Engineer: The target is the MPN domain of UPF0758 protein NE1464 from Nitrosomonas europaea.

Target sequence: IMDSPQSVRNYLCLSLKGKPYEVFVGIFLDARHRTIVTEELFNGTLTQASVYPREVVKRALYHNAAAMIFAHNHPSGIAEPSTADEILTQSLKQALALVDVKVLDHFVIGSSEVVSFAERGLI

Starting nanobody, numbered sequentially along the chain: QLQLVESGGGLVQAGGSLRLSCTASGSVWLMGWFRQGPGKEREFVAVIFTEDGETYYVDSVKGRFTISRDNAKNTLYLQMNSLKSEDTAVYYCAAVDNGPVIPKYYWGKGTRVTVSS

Folding the sequences together gives this model.
């Protein structure tokens, strides 16, 4: 169970750091923000069309989630969010808002750092 | 531009029933009903996925409301039974189209449902 921001960051770093391809992960949370499940939503070359909002919405409803956290790695090791990451995140946020699921953050995992959308004011 | 037209709202006694309908003019992957009660934020009520017909409901309406869709008429329905005063709200039809890159979200103008005690 990932009950703190630091434990979430630690889990994501251990799971995603150093992979040679992009992995996009969704962490589904209950109303108390406790982890229900973590799912790999996509792997390969990430674009704004690679993670399908309809699939994410269906998964959130299936798990009866109240909130989500997203994460993905950059194989380059550079954790700076791309324009595509920002567009995808906004698209997912809008889709999930329709069914009352809040997107709390999106983490980008690099080789030496982790960037939070929330801390950058991007979410 | 996708167009959504709602109908079926009105005044009804508690315990009664109403059927809302909404017609859509385009290809969509999600349709649903949402409502905004007095002094409250808009909330989802029920949604249906057009590909497989799966439905999901907010807990407060489960067993009382049924969402369905007539694919031939491109019409969404919400059958509301056992209505309570808490169901009083403006009900909105909404849809998400199959945009090639970024999906677009569409809302109707709403139809008022008033449940009197």
């Amino acid at each position: 169970i990932m009950d703190s921001p630091q434990s979430v960051r630690n889990y994501l770093c251990l799971s995603l750091k150093g992979k040679p391809y992009e992995v996009f992960v969704g962490i589904f949370l209950d109303a108390r923000h406790r982890t229900i499940v973590t799912e790999e939503l996509f792997n390969g070359t990430l674009t704004q069309a690679s993670v399908y909002p309809r699939e994410v919405v269906k998964r959130a409803l299936y798990h009866n989630a109240a909130a989500m956290i997203f994460a993905h790695n950059h194989p380059s090791g550079i954790a700076e969010p791309s324009t595509a990451d920002e567009i995808l995140t906004q698209s997912l946020k809008q889709a999930l808002a329709l069914v009352d699921v809040k997107v709390l953050d999106h983490f980008v995992i690099g080789s030496s750092e982790v960037v939070s959308f929330a801390e950058r004011g991007l979410i | 531009q996708l167009q959504l037209v709602e109908s079926g709202g009105g005044l009804v006694q508690a315990g009664g029933s109403l059927r809302l309908s909404c017609t859509a003019s385009g290809s969509v992957w999600l349709m649903g009903w949402f409502r905004q009660g007095p002094g409250k934020e808009r909330e989802f009520v029920a949604v249906i996925f057009t590909e497989d017909g799966e439905t999901y409901y907010v807990d407060s309406v489960k067993g009382r409301f049924t969402i369905s869709r007539d694919n031939a008429k491109n019409t969404l329905y919400l059958q509301m039974n056992s209505l309570k005063s808490e169901d009083t709200a403006v009900y909105y039809c909404a849809a998400v189209d199959n945009g090639p890159v970024i999906p677009k979200y569409y809302w109707g103008k709403g139809t008022r449902v008033t449940v009197s005690s």

Analyst: All structures and effects on binding discussed here are computed, not measured.

Engineer: The first trial is Y105L. The binder's tyrosine lies against target Q94, A95 and L98 and hydrogen-bonds to the backbone of that alanine. How does leucine do?

Analyst: It gives a predicted gain and becomes the current lead. L105 rests on target A97 and L98 and makes a backbone hydrogen bond to Q94. Elsewhere, binder W29, F34 and A94 pick up contacts, while V101 and W107 lose packing and F44 loses a hydrogen bond. The smaller side chain probably lets the binder settle differently against this helix.

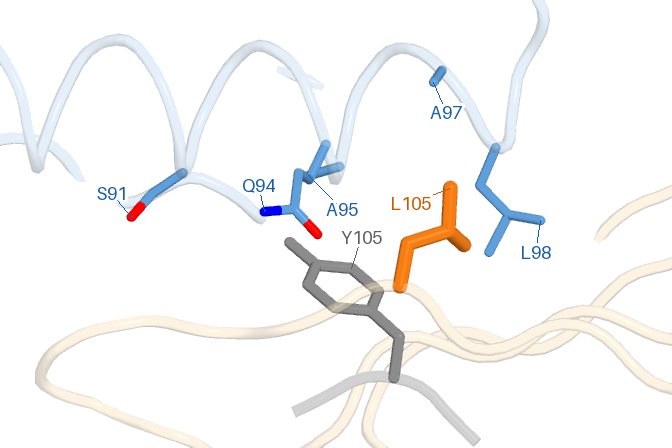
Y105L beside target Q94, A95, A97 and L98, with the old side chain gray, the new one orange and target residues blue. Throughout, dashed lines are the polar contacts of just the one model drawn; the text goes by what most predictions agree on, which may be fewer bonds.

Engineer: Binder V96 sits against target L98. What does V96F do?

Analyst: It causes a large predicted loss. The binder can no longer be placed with confidence, so the new contacts are unknown. The ring may be too bulky for the space beside target L98.

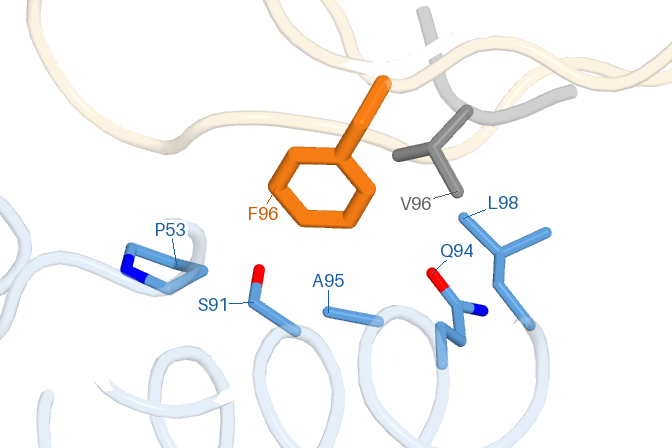
V96F with target Q94, A95 and L98.

Engineer: And V47I, at a framework position touching target L98 and V99?

Analyst: That comes out behind in the prediction, with no reliable pose. Isoleucine adds only one carbon, which suggests a snug site.

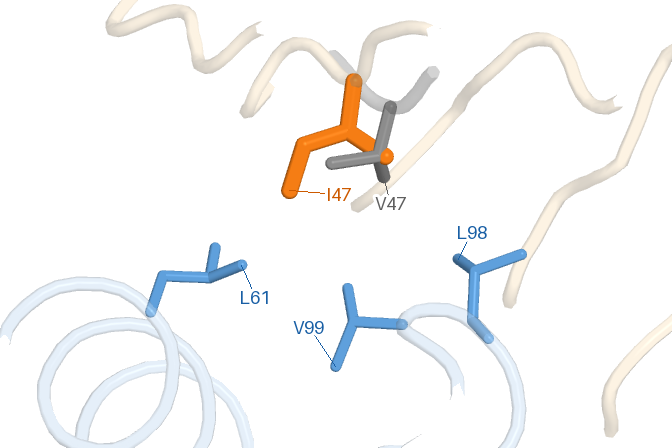
V47I near target L61, L98 and V99.

Engineer: L105F replaces the leucine lying along target Q94, A97 and L98. What happens?

Analyst: It is expected to be a much weaker binder, and its placement is uncertain. Both phenylalanine and tyrosine trail leucine, so an aliphatic side chain seems to fit here better than a ring.

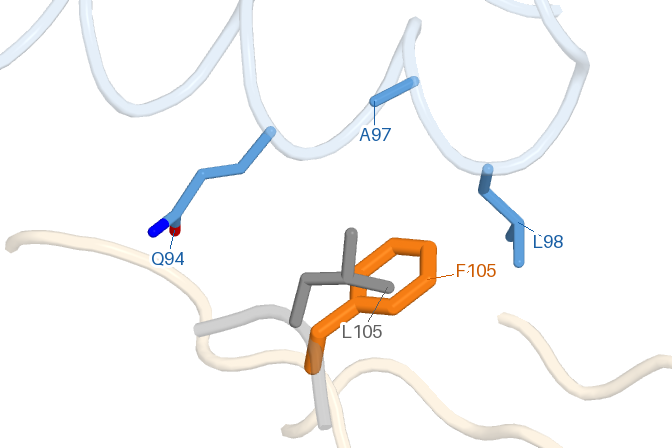
L105F alongside target Q94, A97 and L98.

Engineer: Binder L30 also meets target L98. How does L30V fare?

Analyst: It falls far behind in the prediction. There is no dependable structure to inspect, but the shorter valine may fail to reach its hydrophobic partner.

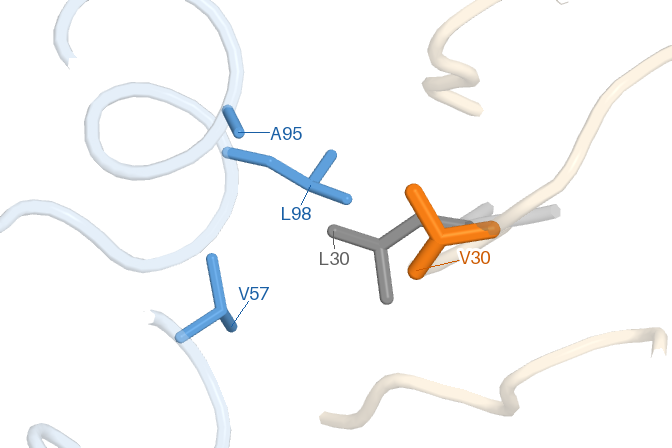
L30V with target V57, A95 and L98.

Engineer: Binder V101 only grazes target Q48 and I87. What about V101I?

Analyst: The prediction is essentially unchanged, so the current lead stays. Isoleucine just brushes target Q48 and S91, and its extra carbon apparently finds little to bury against.

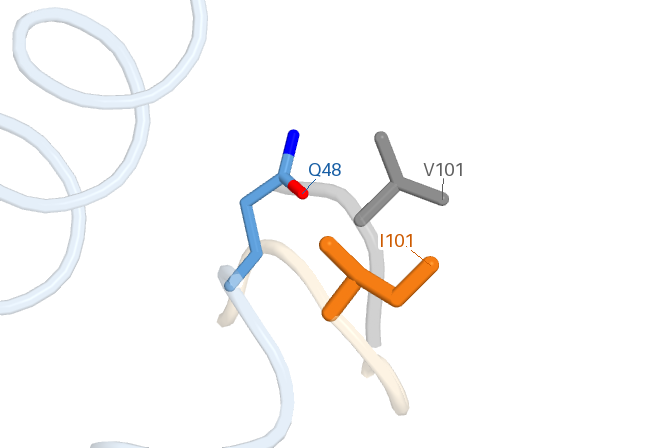
V101I near target Q48.

Engineer: V101E puts a charge in place of that same lightly touching valine. What is the result?

Analyst: A predicted gain, and the substitution is carried forward. E101 has no consistent contact with the target, so the contacts don't explain the improvement.

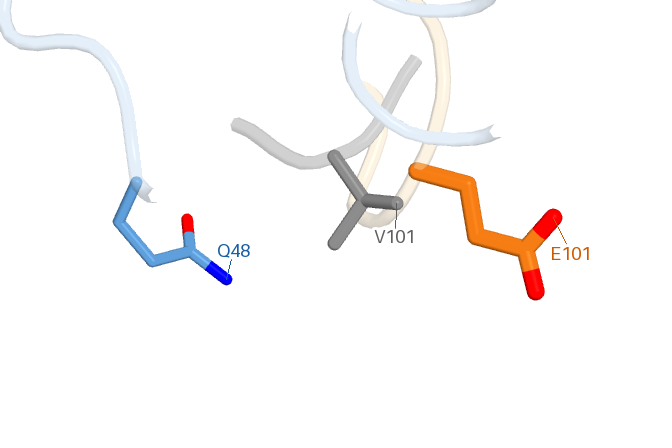
V101E near target Q48.

Engineer: Binder F49 covers target V57, K58 and L61. What comes of F49S?

Analyst: The predicted loss is large, and no trustworthy pose emerges. Small, polar serine probably cannot replace a ring spanning valine, leucine and the hydrocarbon stem of lysine.

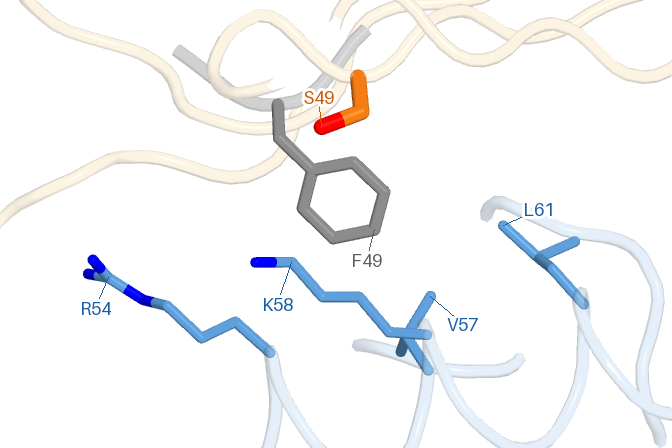
F49S facing target R54, V57, K58 and L61.

Engineer: Binder E51 forms a salt bridge with target R54. How does E51D compare?

Analyst: It comes out ahead in the prediction and joins the current lead. D51 keeps the bridge and also packs against the arginine. Binder D52 now pairs with target R54 too, and binder I102 reaches target Q90. The shorter acid may let the loop gather more closely around the positive charge.

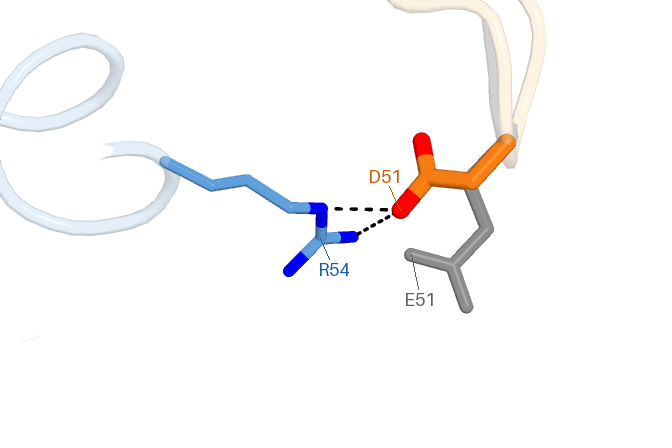
E51D beside target R54.

Engineer: Binder I102 now rests on target I87 and Q90. What does I102L do?

Analyst: It is expected to bind much more weakly. Leucine keeps target I87 but loses Q90, and binder A94 comes off target L98. The altered branching may shift how the binder sits.

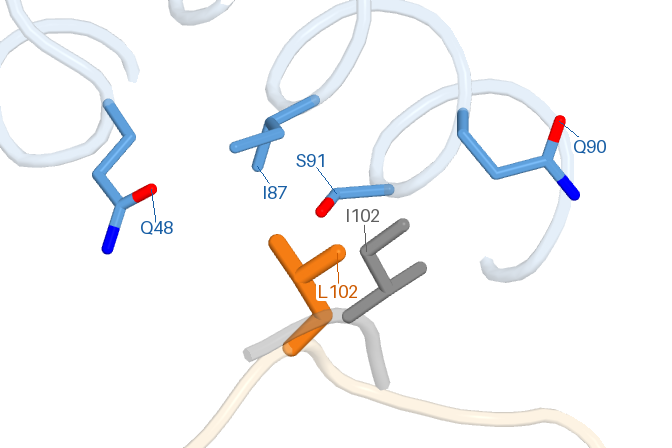
I102L with target Q48, I87, Q90 and S91.

Engineer: D51Q changes the aspartate that packs and pairs with target R54. How does it turn out?

Analyst: It ends up far behind in the prediction. Glutamine hardly touches the arginine, and binder D52 loses its bridge to it as well. Since glutamate also formed a bridge, negative charge appears to matter most here, with shorter length a refinement.

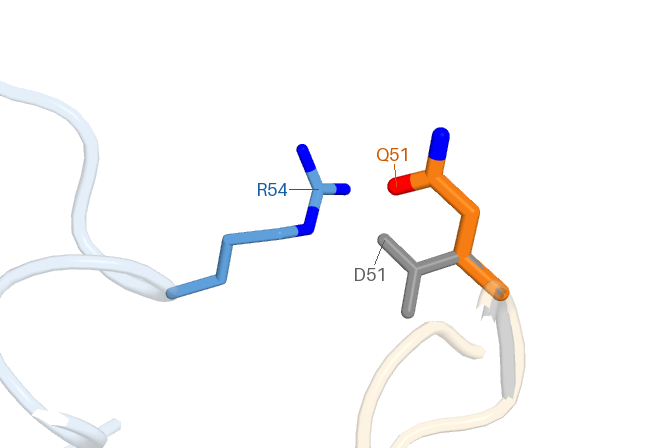
D51Q beside target R54.

Engineer: What about L105D, where the leucine lies on target A97 and L98 and has a backbone hydrogen bond to Q94?

Analyst: That brings a large predicted loss. Aspartate only skims target L98, binder V47 leaves target L98 and V99, and binder F34 leaves target D100. Binder F44 regains its hydrogen bond, while D51 pairs with target K58 but nears the like charge of target E55. A charge at 105 probably suits the hydrophobic surface poorly and unsettles the wider interface.

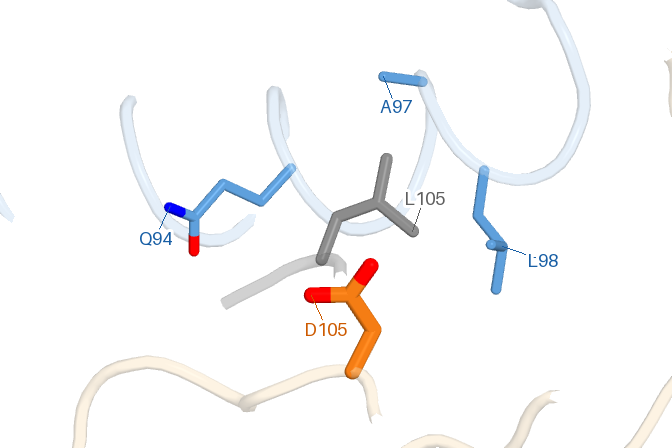
L105D alongside target Q94, A97 and L98.

Engineer: The binder's own A95 makes only glancing contact with target L98. What is predicted for A95F?

Analyst: A much weaker binder, with no clear docking position. Light contact need not mean spare room, and the ring may crowd the interface or the nanobody's own fold.

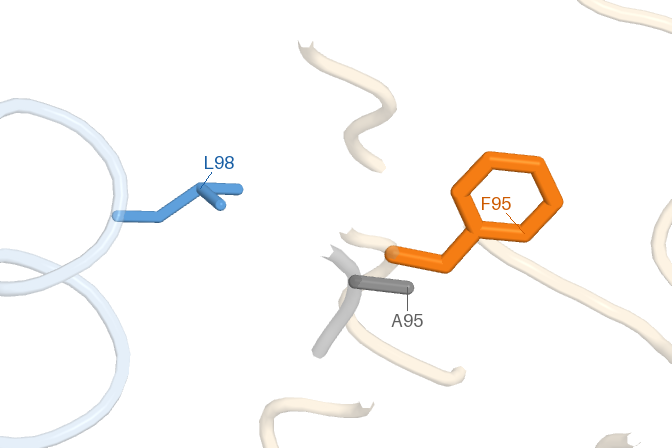
Binder substitution A95F near target L98.

Engineer: Binder P103 sits against target S91. How does P103V do?

Analyst: It is expected to be a stronger binder and becomes the current lead. Valine keeps that packing and adds a backbone hydrogen bond to target S91. Proline lacks an amide hydrogen and restricts the backbone, so replacing it plausibly allows this bond.

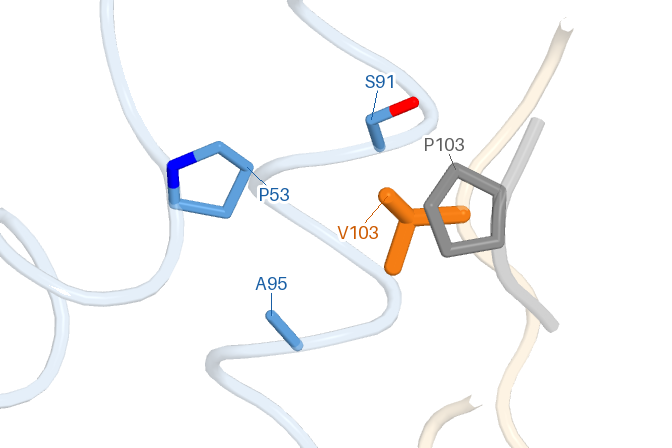
P103V with target P53, S91 and A95.

Engineer: Binder W29 spans target P53, R54 and A95. What follows from W29F?

Analyst: A predicted loss. Phenylalanine holds target P53 and R54 but misses A95. The salt bridges from binder D52 to target R54 and from binder E54 to target K58 disappear, while binder D51 pairs with K58 and approaches the negative target E55. The larger indole may be needed to span both helices and keep the acids aligned.

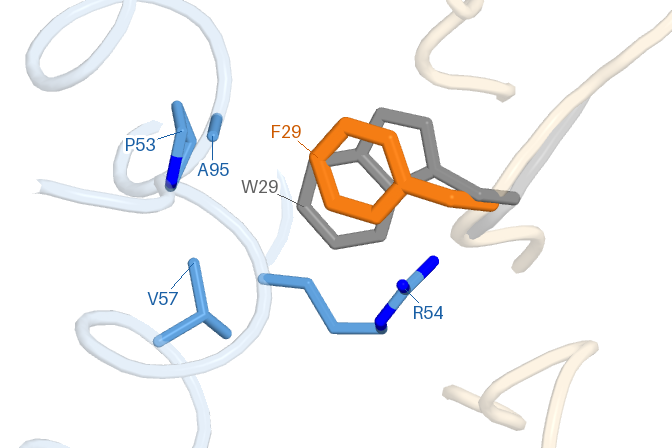
W29F facing target P53, R54, V57 and A95.

Engineer: Binder K104 scarcely reaches target Q94. Does K104R change anything?

Analyst: It comes out about level in the prediction and is not kept. Arginine touches target Q94 just as lightly, so neither side chain seems to add much direct contact.

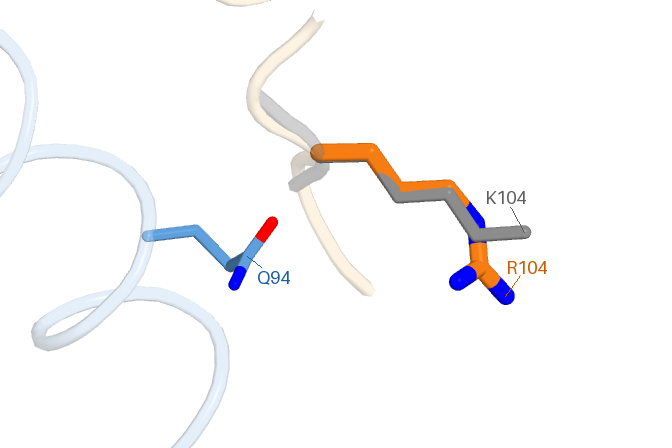
K104R near target Q94.

Engineer: I102L comes up again, now next to V103. In the current lead, the isoleucine only brushes target I87, Q90 and S91. What happens?

Analyst: There is no real predicted change, and isoleucine stays. Leucine packs against target Q90 and S91. The background differs from the earlier trial only by P103V, which may have made the loop less reliant on the side chain at 102. A substitution's effect can depend on its neighbor.

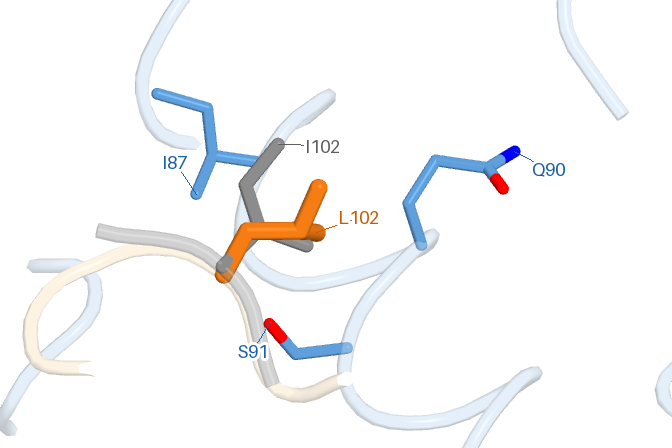
I102L with target I87, Q90 and S91.

Engineer: Which design is best overall?

Analyst: The one carrying E51D/V101E/P103V/Y105L, which is expected to be a much stronger binder than the starting nanobody and has a confidently predicted interface.

Final sequence: QLQLVESGGGLVQAGGSLRLSCTASGSVWLMGWFRQGPGKEREFVAVIFTDDGETYYVDSVKGRFTISRDNAKNTLYLQMNSLKSEDTAVYYCAAVDNGPEIVKLYWGKGTRVTVSS

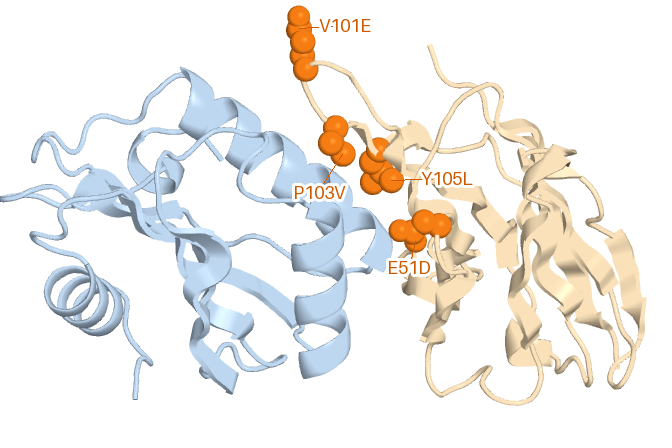
The whole final complex, with the target pale blue, the binder pale orange and the E51D/V101E/P103V/Y105L side chains as orange spheres.

Engineer: So what does this target want from a binder?

Analyst: The predictions favor a closely fitted hydrophobic surface around target L98 and V99, built from binder L30, F34, F44, V47, A94, V96 and L105. Among the side chains tried, leucine does best at 30 and 105, and valine at 47 and 96.

Along the target helix from P53 to L61, they favor aromatic packing from binder W29 and F49, with the unvaried Y56 alongside. Binder acids D51, D52 and E54 meet the positive charges of target R54 and K58, with the short aspartate preferred at 51. Backbone hydrogen bonds from binder V103 and L105 to target S91 and Q94 complete the modelled interface. Glutamate is favored at binder 101, though the reason is unclear.

In the binder, the predictions argue against aromatic rings at 95, 96 or 105, extra bulk at 47, smaller side chains at 29, 30 or 49, an acid at 105, and removing the charge at 51. Leucine at 102 is tolerated with valine at 103, but best avoided with proline there.